Engineer: The target is a mycothiol-dependent maleylpyruvate isomerase metal-binding domain-containing protein, or possibly one domain of it. Its sequence is MNSEKNTHPSAELIRDETFAERARMVDLLNGLDSHDWSAPSLCTGWRVREVVAHMTMAYRHRGLRFLLGLARRGFRFNDFADHLAHEDTNTLTNADLLAALRENIRNPWRPPGGGPVGALSHDVIHGLDITEPLGLASAPAERIRLVLEQAGEKNLAYFGTDLTGVRLIAEDAEFSMGTGPREVRASAREMLLTVTGRRPLRDQSPPRR

The starting design is a 79-residue minibinder: MDAEELIRKIKKLARKIKRALKSKKKITKEEKEEIEEEADDLSSDLMAWFASGGGKKSNGKLRRLFRILVRLLLALAKK

Predicted complex (target, then binder):
């Protein structure tokens, strides 16, 4: 049982949840006016429109052009991604950006964000970068749970979030992470924001022993 | 996807491009399409690797091989 995990969702489930998240975001974005598209996101320096450009960048930027661009930026992906997001919003309308997402809802599960878990994680996390500041509905708790279960530890490492001494317990899904004695209860949404460094950890621990 | 898998893919594509550059014949449509497909696949894998936290640790071998690949791609574009 050394390699067995308690939950291991099928590739088909992850793919279907990715398609569903993309469709959900298309519906939400279709309801936004130009002021909403220009509002700040949770990504510093990016408006909502830059986040959508980033979520769709691999549908426009891949192959040789992508490799050359990354090389010109010294293999510094974050600098390159920032450059592409602004280049795209300088040349594409909000309608173009929305269409790029809409036309790629069913893009194969290895779209520009990586394999099945990477794609779902990328879309859900950046979805929060849009929905949180606009007060819109986040992904369903069960979809966020999949991201936390399959990519939570990697997200902690990537974003540098320190959960030493803490165990996060979801209130709205069957999930927890961390092994520390300090228990913090939060929604799946709040947990994902915490593990991705977008929200500081709140003290909600029950009485300790 | 880890850095060793990326290294293997970069080496594979680089070898294919080196063979195409050494050939006296024009690159065929099929060879061009294969190289383009592999570049698309590599770019997708690099995006996934970065998205999963890759690149937080320095990997000089990966960076050096990537630079070699890009020089080969530029040389091929001139052929």
């Amino acid at each position: 049982m050394n390699s067995e995990k308690n939950t291991h969702p099928s590739a088909e489930l992850i793919r279907d949840e990715t398609f569903a998240e993309r469709a959900r975001m298309v519906d939400l974005l279709n309801g936004l006016d130009s002021h909403d598209w220009s509002a700040p996101s949770l990504c510093t320096g990016w408006r909502v429109r830059e986040v959508v450009a980033h979520m769709t960048m691999a549908y426009r930027h891949r192959g040789l052009r992508f490799l050359l661009g990354l090389a010109r930026r010294g293999f510094r992906f974050n600098d390159f991604a920032d450059h592409l997001a602004h280049e795209d919003t300088n040349t594409l309308t909000n309608a173009d950006l929305l269409a790029a997402l809409r036309e790629n809802i069913r893009n194969p599960w290895r779209p520009p964000g990586g394999g099945p878990v990477g794609a779902l994680s990328h879309d859900v996390i950046h979805g929060l970068d849009i929905t949180e500041p606009l007060g819109l509905a986040s992904a369903p708790a069960e979809r966020i749970r999949l991201v936390l279960e399959q990519a939570g530890e990697k997200n902690l490492a990537y974003f540098g979030t320190d959960l030493t001494g803490v165990r996060l317990i979801a209130e709205d899904a069957e999930f927890s992470m961390g092994t520390g004695p300090r228990e913090v209860r939060a929604s799946a949404r709040e947990m994902l924001l915490t593990v991705t460094g977008r929200r500081p950890l709140r003290d909600q621990s029950p009485p300790r022993r | 996807m880890d850095a060793e898998e990326l290294i293997r893919k970069i080496k594979k594509l680089a070898r294919k491009i080196k063979r195409a550059l050494k050939s006296k014949k024009k690159i065929t449509k099929e060879e061009k399409e294969e190289i383009e497909e592999e570049a698309d696949d590599l770019s997708s894998d690099l995006m996934a690797w970065f998205a999963s936290g890759g690149g937080k640790k320095s990997n000089g071998k990966l960076r050096r091989l990537f630079r070699i690949l890009v020089r080969l791609l530029l040389a091929l574009a001139k052929k």

Which site does it cover?

Analyst: A largely hydrophobic stretch of the target from M57 to F77, along with nearby helices and loops. The binder meets it mainly with its second and third helices. All structures and binding effects here come from modelling, and none is an experimental result.

Engineer: Take the start as the baseline. What does a mutant with L to D at position 62 and R to K at position 63 do?

Analyst: It is predicted to bind more weakly. These residues of the binder's third helix originally lie against target F75, but neither replacement keeps a steady contact. The binder shifts, and its L46 and W49 also leave F75. Charged aspartate probably suits that aromatic ring poorly, though this pair cannot separate the substitutions.

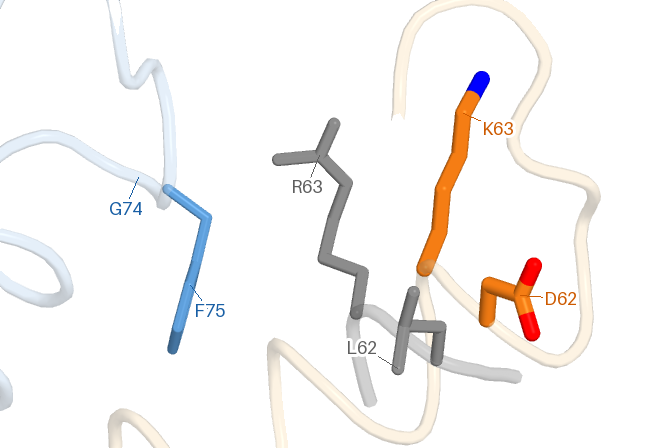
L to D at position 62 and R to K at position 63 near target G74 and F75, with old side chains gray, new ones orange and target residues blue. Only one of the repeated predictions is pictured each time, with dashes for its possible hydrogen bonds; the description keeps to bonds found in a majority of the models.

Engineer: What about K to R at position 56, in the binder's loop?

Analyst: Predicted binding stays about the same. Lysine rests on target Y158 and hydrogen-bonds to its backbone. Arginine keeps only the packing, which suggests the bond contributes little.

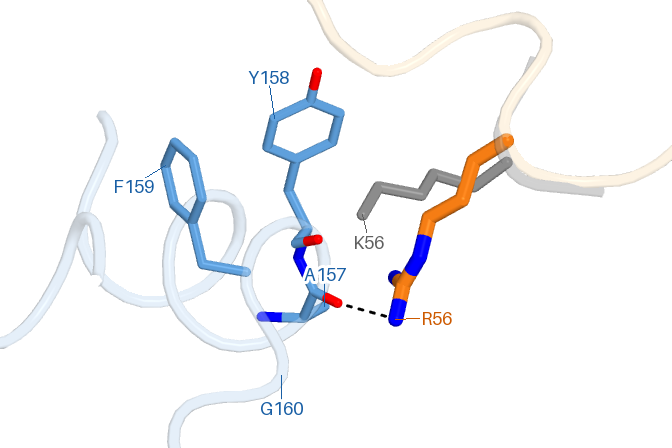
K to R at position 56 beside target Y158.

Engineer: And V to L at position 70 with L to M at position 73?

Analyst: There is no real change in predicted binding. Along the third helix, position 70 still touches target A71, while methionine extends its reach from target L64 to L67 and L68. Binder L46, W49 and F50 lose contact with F75, so gains and losses may cancel.

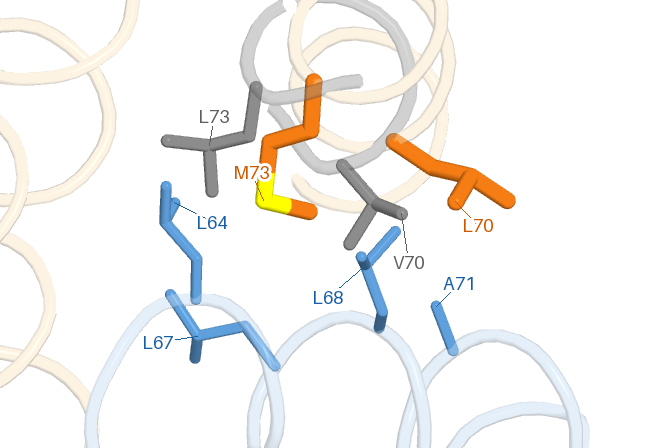
V to L at position 70 and L to M at position 73 with target L64, L67, L68 and A71.

Engineer: How does L to R at position 42 fare?

Analyst: That mutant is predicted to bind much more weakly. The leucine, in the second helix, sits against target L67. With arginine, no reliable bound arrangement emerges, plausibly because a charge is costly to bury against a hydrophobic partner.

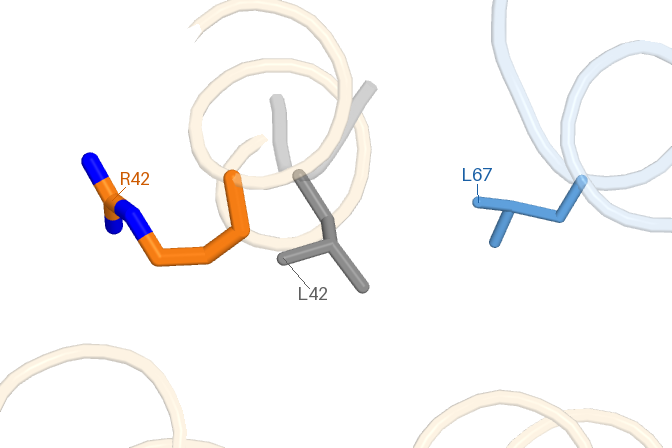
L to R at position 42 next to target L67.

Engineer: Suppose we combine A to G at position 48 with L to M at position 62.

Analyst: Binding is expected to be essentially unchanged. Position 48 only grazes a target loop, at G114 before and at P111 and P112 after. Methionine preserves the contact with target F75, as a flexible, nonpolar stand-in for leucine might.

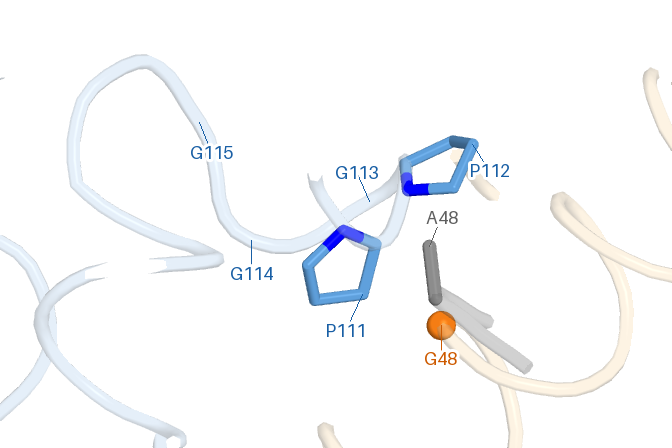
A to G at position 48 beside the target loop from P111 to G115.

Engineer: What happens with S to W at position 43?

Analyst: Much weaker binding is predicted. This second-helix serine nestles against target R62 and F66 and hydrogen-bonds to the backbone of G63. The mutant has no dependable placement on the target. I infer that the space is too tight for tryptophan, which also lacks serine's hydroxyl.

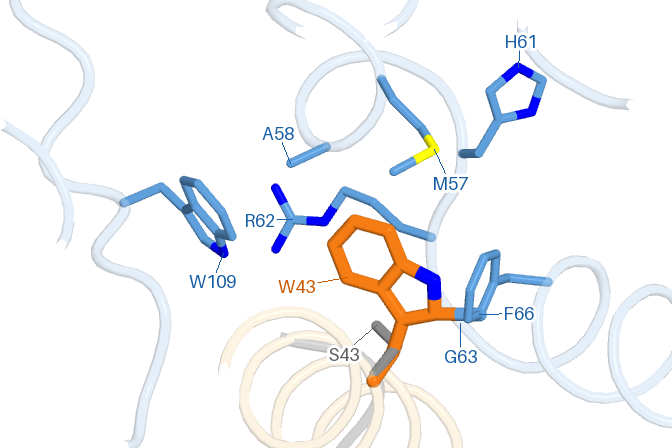
S to W at position 43 among target residues including R62, G63 and F66.

Engineer: How about L to F at position 62 plus L to S at position 74?

Analyst: The pair is predicted to bind more weakly. Phenylalanine fails to hold leucine's contact with target F75, and serine only brushes target L68, where leucine sat firmly. The third helix loses hydrophobic packing at both positions, so either could be responsible.

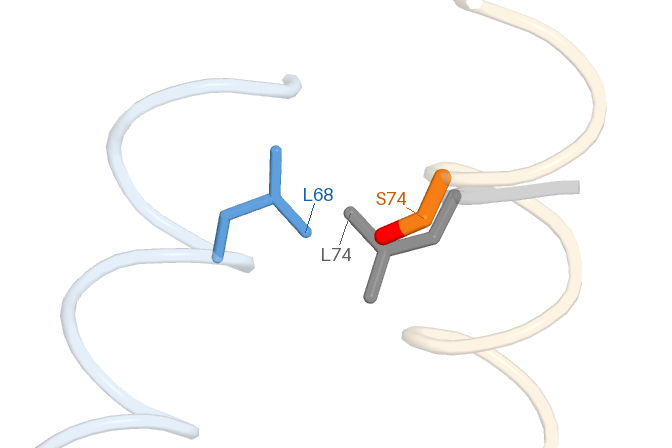
L to S at position 74 near target L68.

Engineer: And D to P at position 40?

Analyst: This one is predicted to bind far more weakly. Aspartate hydrogen-bonds to the backbone of target G63, whereas proline merely touches that residue. Proline also lacks the amide hydrogen a helix needs, so it may distort the second helix as well.

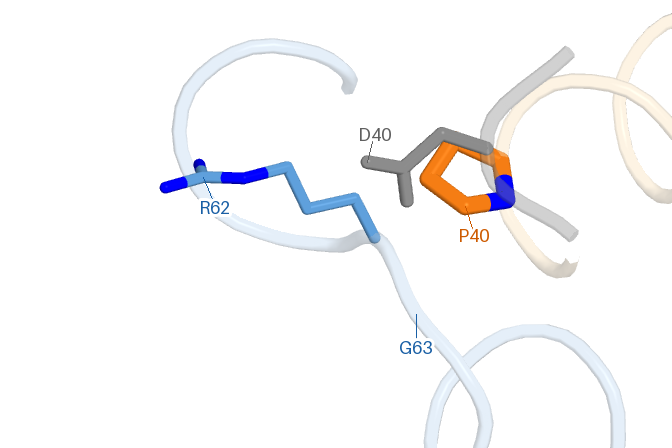
D to P at position 40 beside target R62 and G63.

Engineer: What comes of K to A at position 56 together with R to Q at position 67?

Analyst: The mutant is predicted to bind more tightly and becomes the baseline. Alanine still touches target Y158, without lysine's hydrogen bond. In the third helix, arginine had no lasting contact, but glutamine lies against target A71 and hydrogen-bonds to its backbone. That could help, as could shedding positive charge; neither substitution can be credited alone.

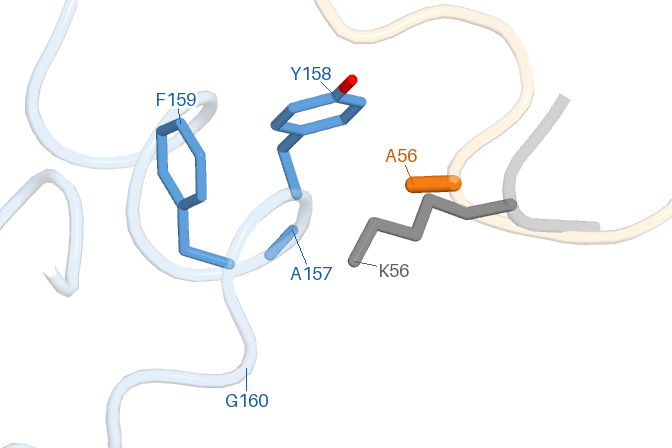
K to A at position 56 beside target Y158.

Engineer: From that baseline, what does Q to H at position 67 do?

Analyst: It leaves predicted binding about level, so glutamine stays. Histidine touches target A71 and G74 without the hydrogen bond. Either the added packing compensates or the bond matters little.

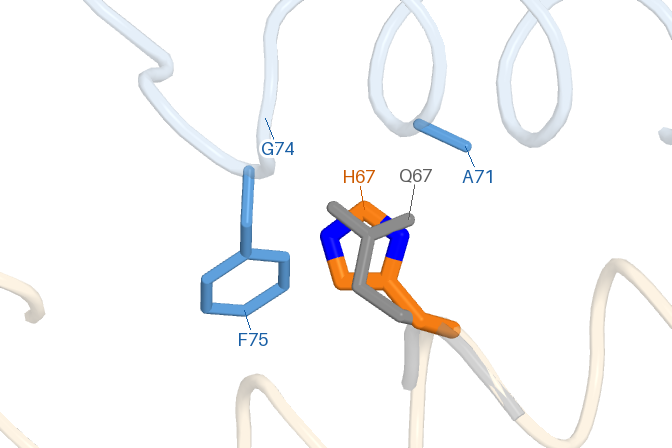
Q to H at position 67 near target A71, G74 and F75.

Engineer: What about A to F at position 51?

Analyst: That is predicted to bind more tightly, and it is carried forward as the baseline. The alanine, on the second helix, makes no consistent contact. Phenylalanine reaches target H54, M57, F77, W109 and H122. Its ring appears to fill a vacant, largely aromatic pocket, and as the only substitution it accounts for the gain.

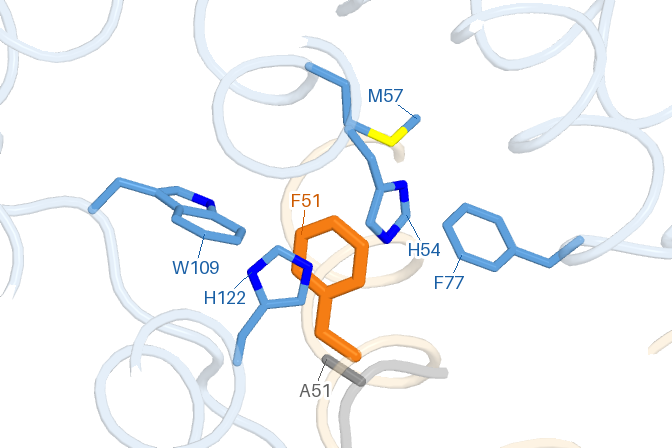
A to F at position 51 among target H54, M57, F77, W109 and H122.

Engineer: And A to S at position 48 with F to L at position 50?

Analyst: Predicted binding is far weaker. Serine keeps the contacts alanine now makes with target P111 and P112, and adds W109. Leucine retains target F77 but loses F75, both of which phenylalanine touched. Binder D40 and Q67 also lose contacts. I suspect the missing ring, although a polar serine beside prolines could contribute.

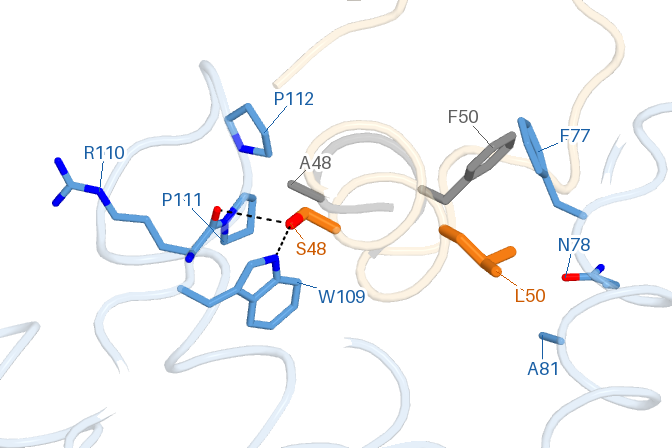
A to S at position 48 and F to L at position 50 with target F77, W109, P111 and P112.

Engineer: What does R to K at position 63 do by itself?

Analyst: It makes little difference to predicted binding, and arginine stays. Lysine also lies against target F75, presumably through its hydrocarbon stem. Binder Q67 loses its hydrogen bond, and some packing on target G63 goes, at no evident cost. This points to aspartate at position 62 as the earlier pair's problem, though the baseline differs.

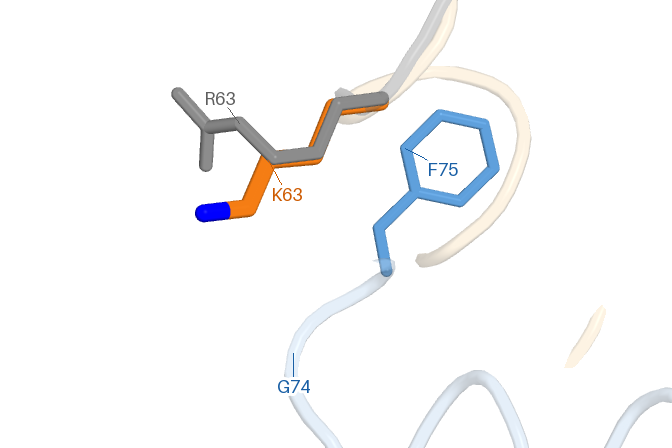
R to K at position 63 beside target G74 and F75.

Engineer: Consider L to F at position 46 with R to V at position 63.

Analyst: The mutant is predicted to bind much more weakly. Both original residues touch target F75, from different helices, and the mutant yields no trustworthy complex. Phenylalanine might crowd the site, or valine might be too short, but there are no new contacts to judge by.

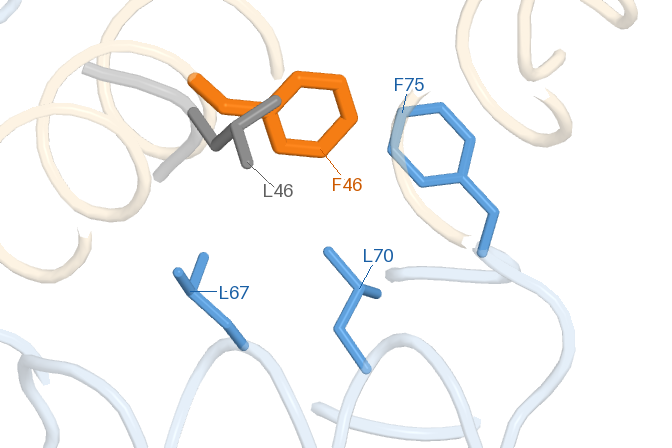
L to F at position 46, laid onto the earlier design's pose, with target L67, L70 and F75.

Engineer: How does F to W at position 66 turn out?

Analyst: It is expected to bind more weakly. Tryptophan meets the same target residues as phenylalanine: L67, L70, A71 and F75. Its larger ring may displace neighbors, since binder Q67 leaves A71 and D40 stops packing against G63, but the contacts do not fully explain the drop.

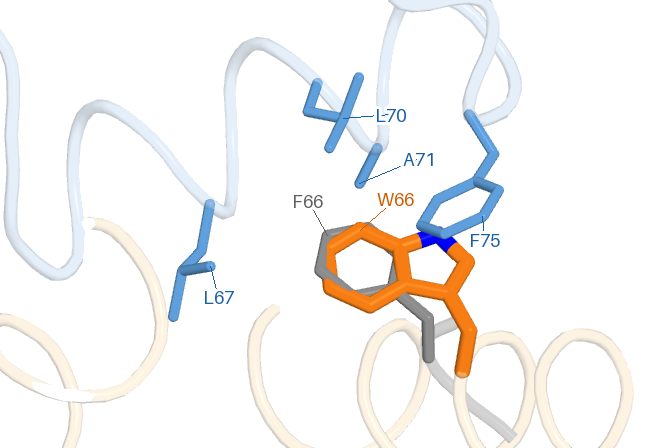
F to W at position 66 against target L67, L70, A71 and F75.

Engineer: And L to T at position 62?

Analyst: Weaker binding is predicted. Threonine still touches target F75, while binder Q67 comes away from A71. Threonine is shorter, more polar and less suited to helices than leucine. Taken with the aspartate, methionine and phenylalanine mutants, this suggests a preference for a flexible aliphatic side chain.

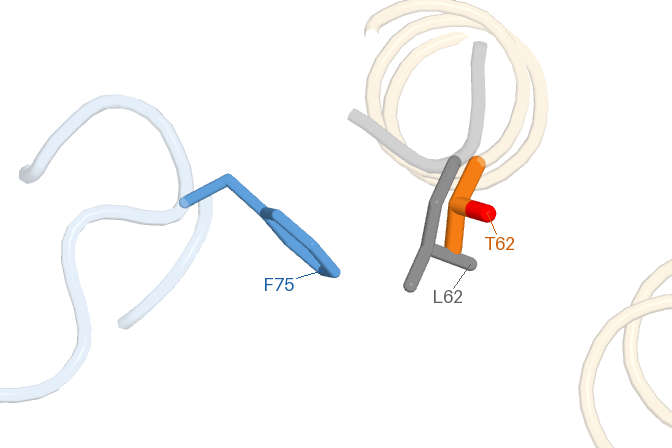
L to T at position 62 beside target F75.

Engineer: Which design comes out best overall?

Analyst: The one carrying A to F at position 51, K to A at position 56 and R to Q at position 67. It is predicted to bind much more tightly than the start, with a confidently modelled interface. Its sequence is MDAEELIRKIKKLARKIKRALKSKKKITKEEKEEIEEEADDLSSDLMAWFFSGGGAKSNGKLRRLFQILVRLLLALAKK

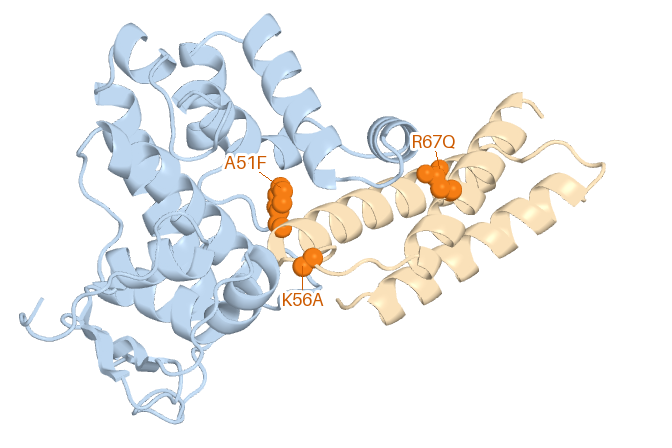
The whole final complex, with the target pale blue, the binder pale orange and side chains that differ from the start as orange spheres.

Engineer: So what does this target want from a binder?

Analyst: The predictions favor close hydrophobic packing. Binder L46, W49, F50, L62, R63 and F66 surround target F75, while L42, V70, L73 and L74 cover the target helix from L64 to A71. Binder M47 lies against target M57 and F66, and F51 fills the pocket by W109. Position 62 appears to suit leucine or methionine, and position 63 arginine or lysine.

Near the target's R62 and G63, the models favor compact polar residues: binder D40 and S43 hydrogen-bond to the G63 backbone, and D40 forms a salt bridge with R62 in the final design. Binder A56 and Q67 are favored as a pair, with histidine tolerated at 67.

They disfavor arginine at binder position 42, proline at 40, tryptophan at 43 or 66, and short polar residues at 62. The mutants that alter L46, F50 or L74 also argue for caution, though each carries another substitution. Added bulk seems to help where there is empty space to fill, as at position 51.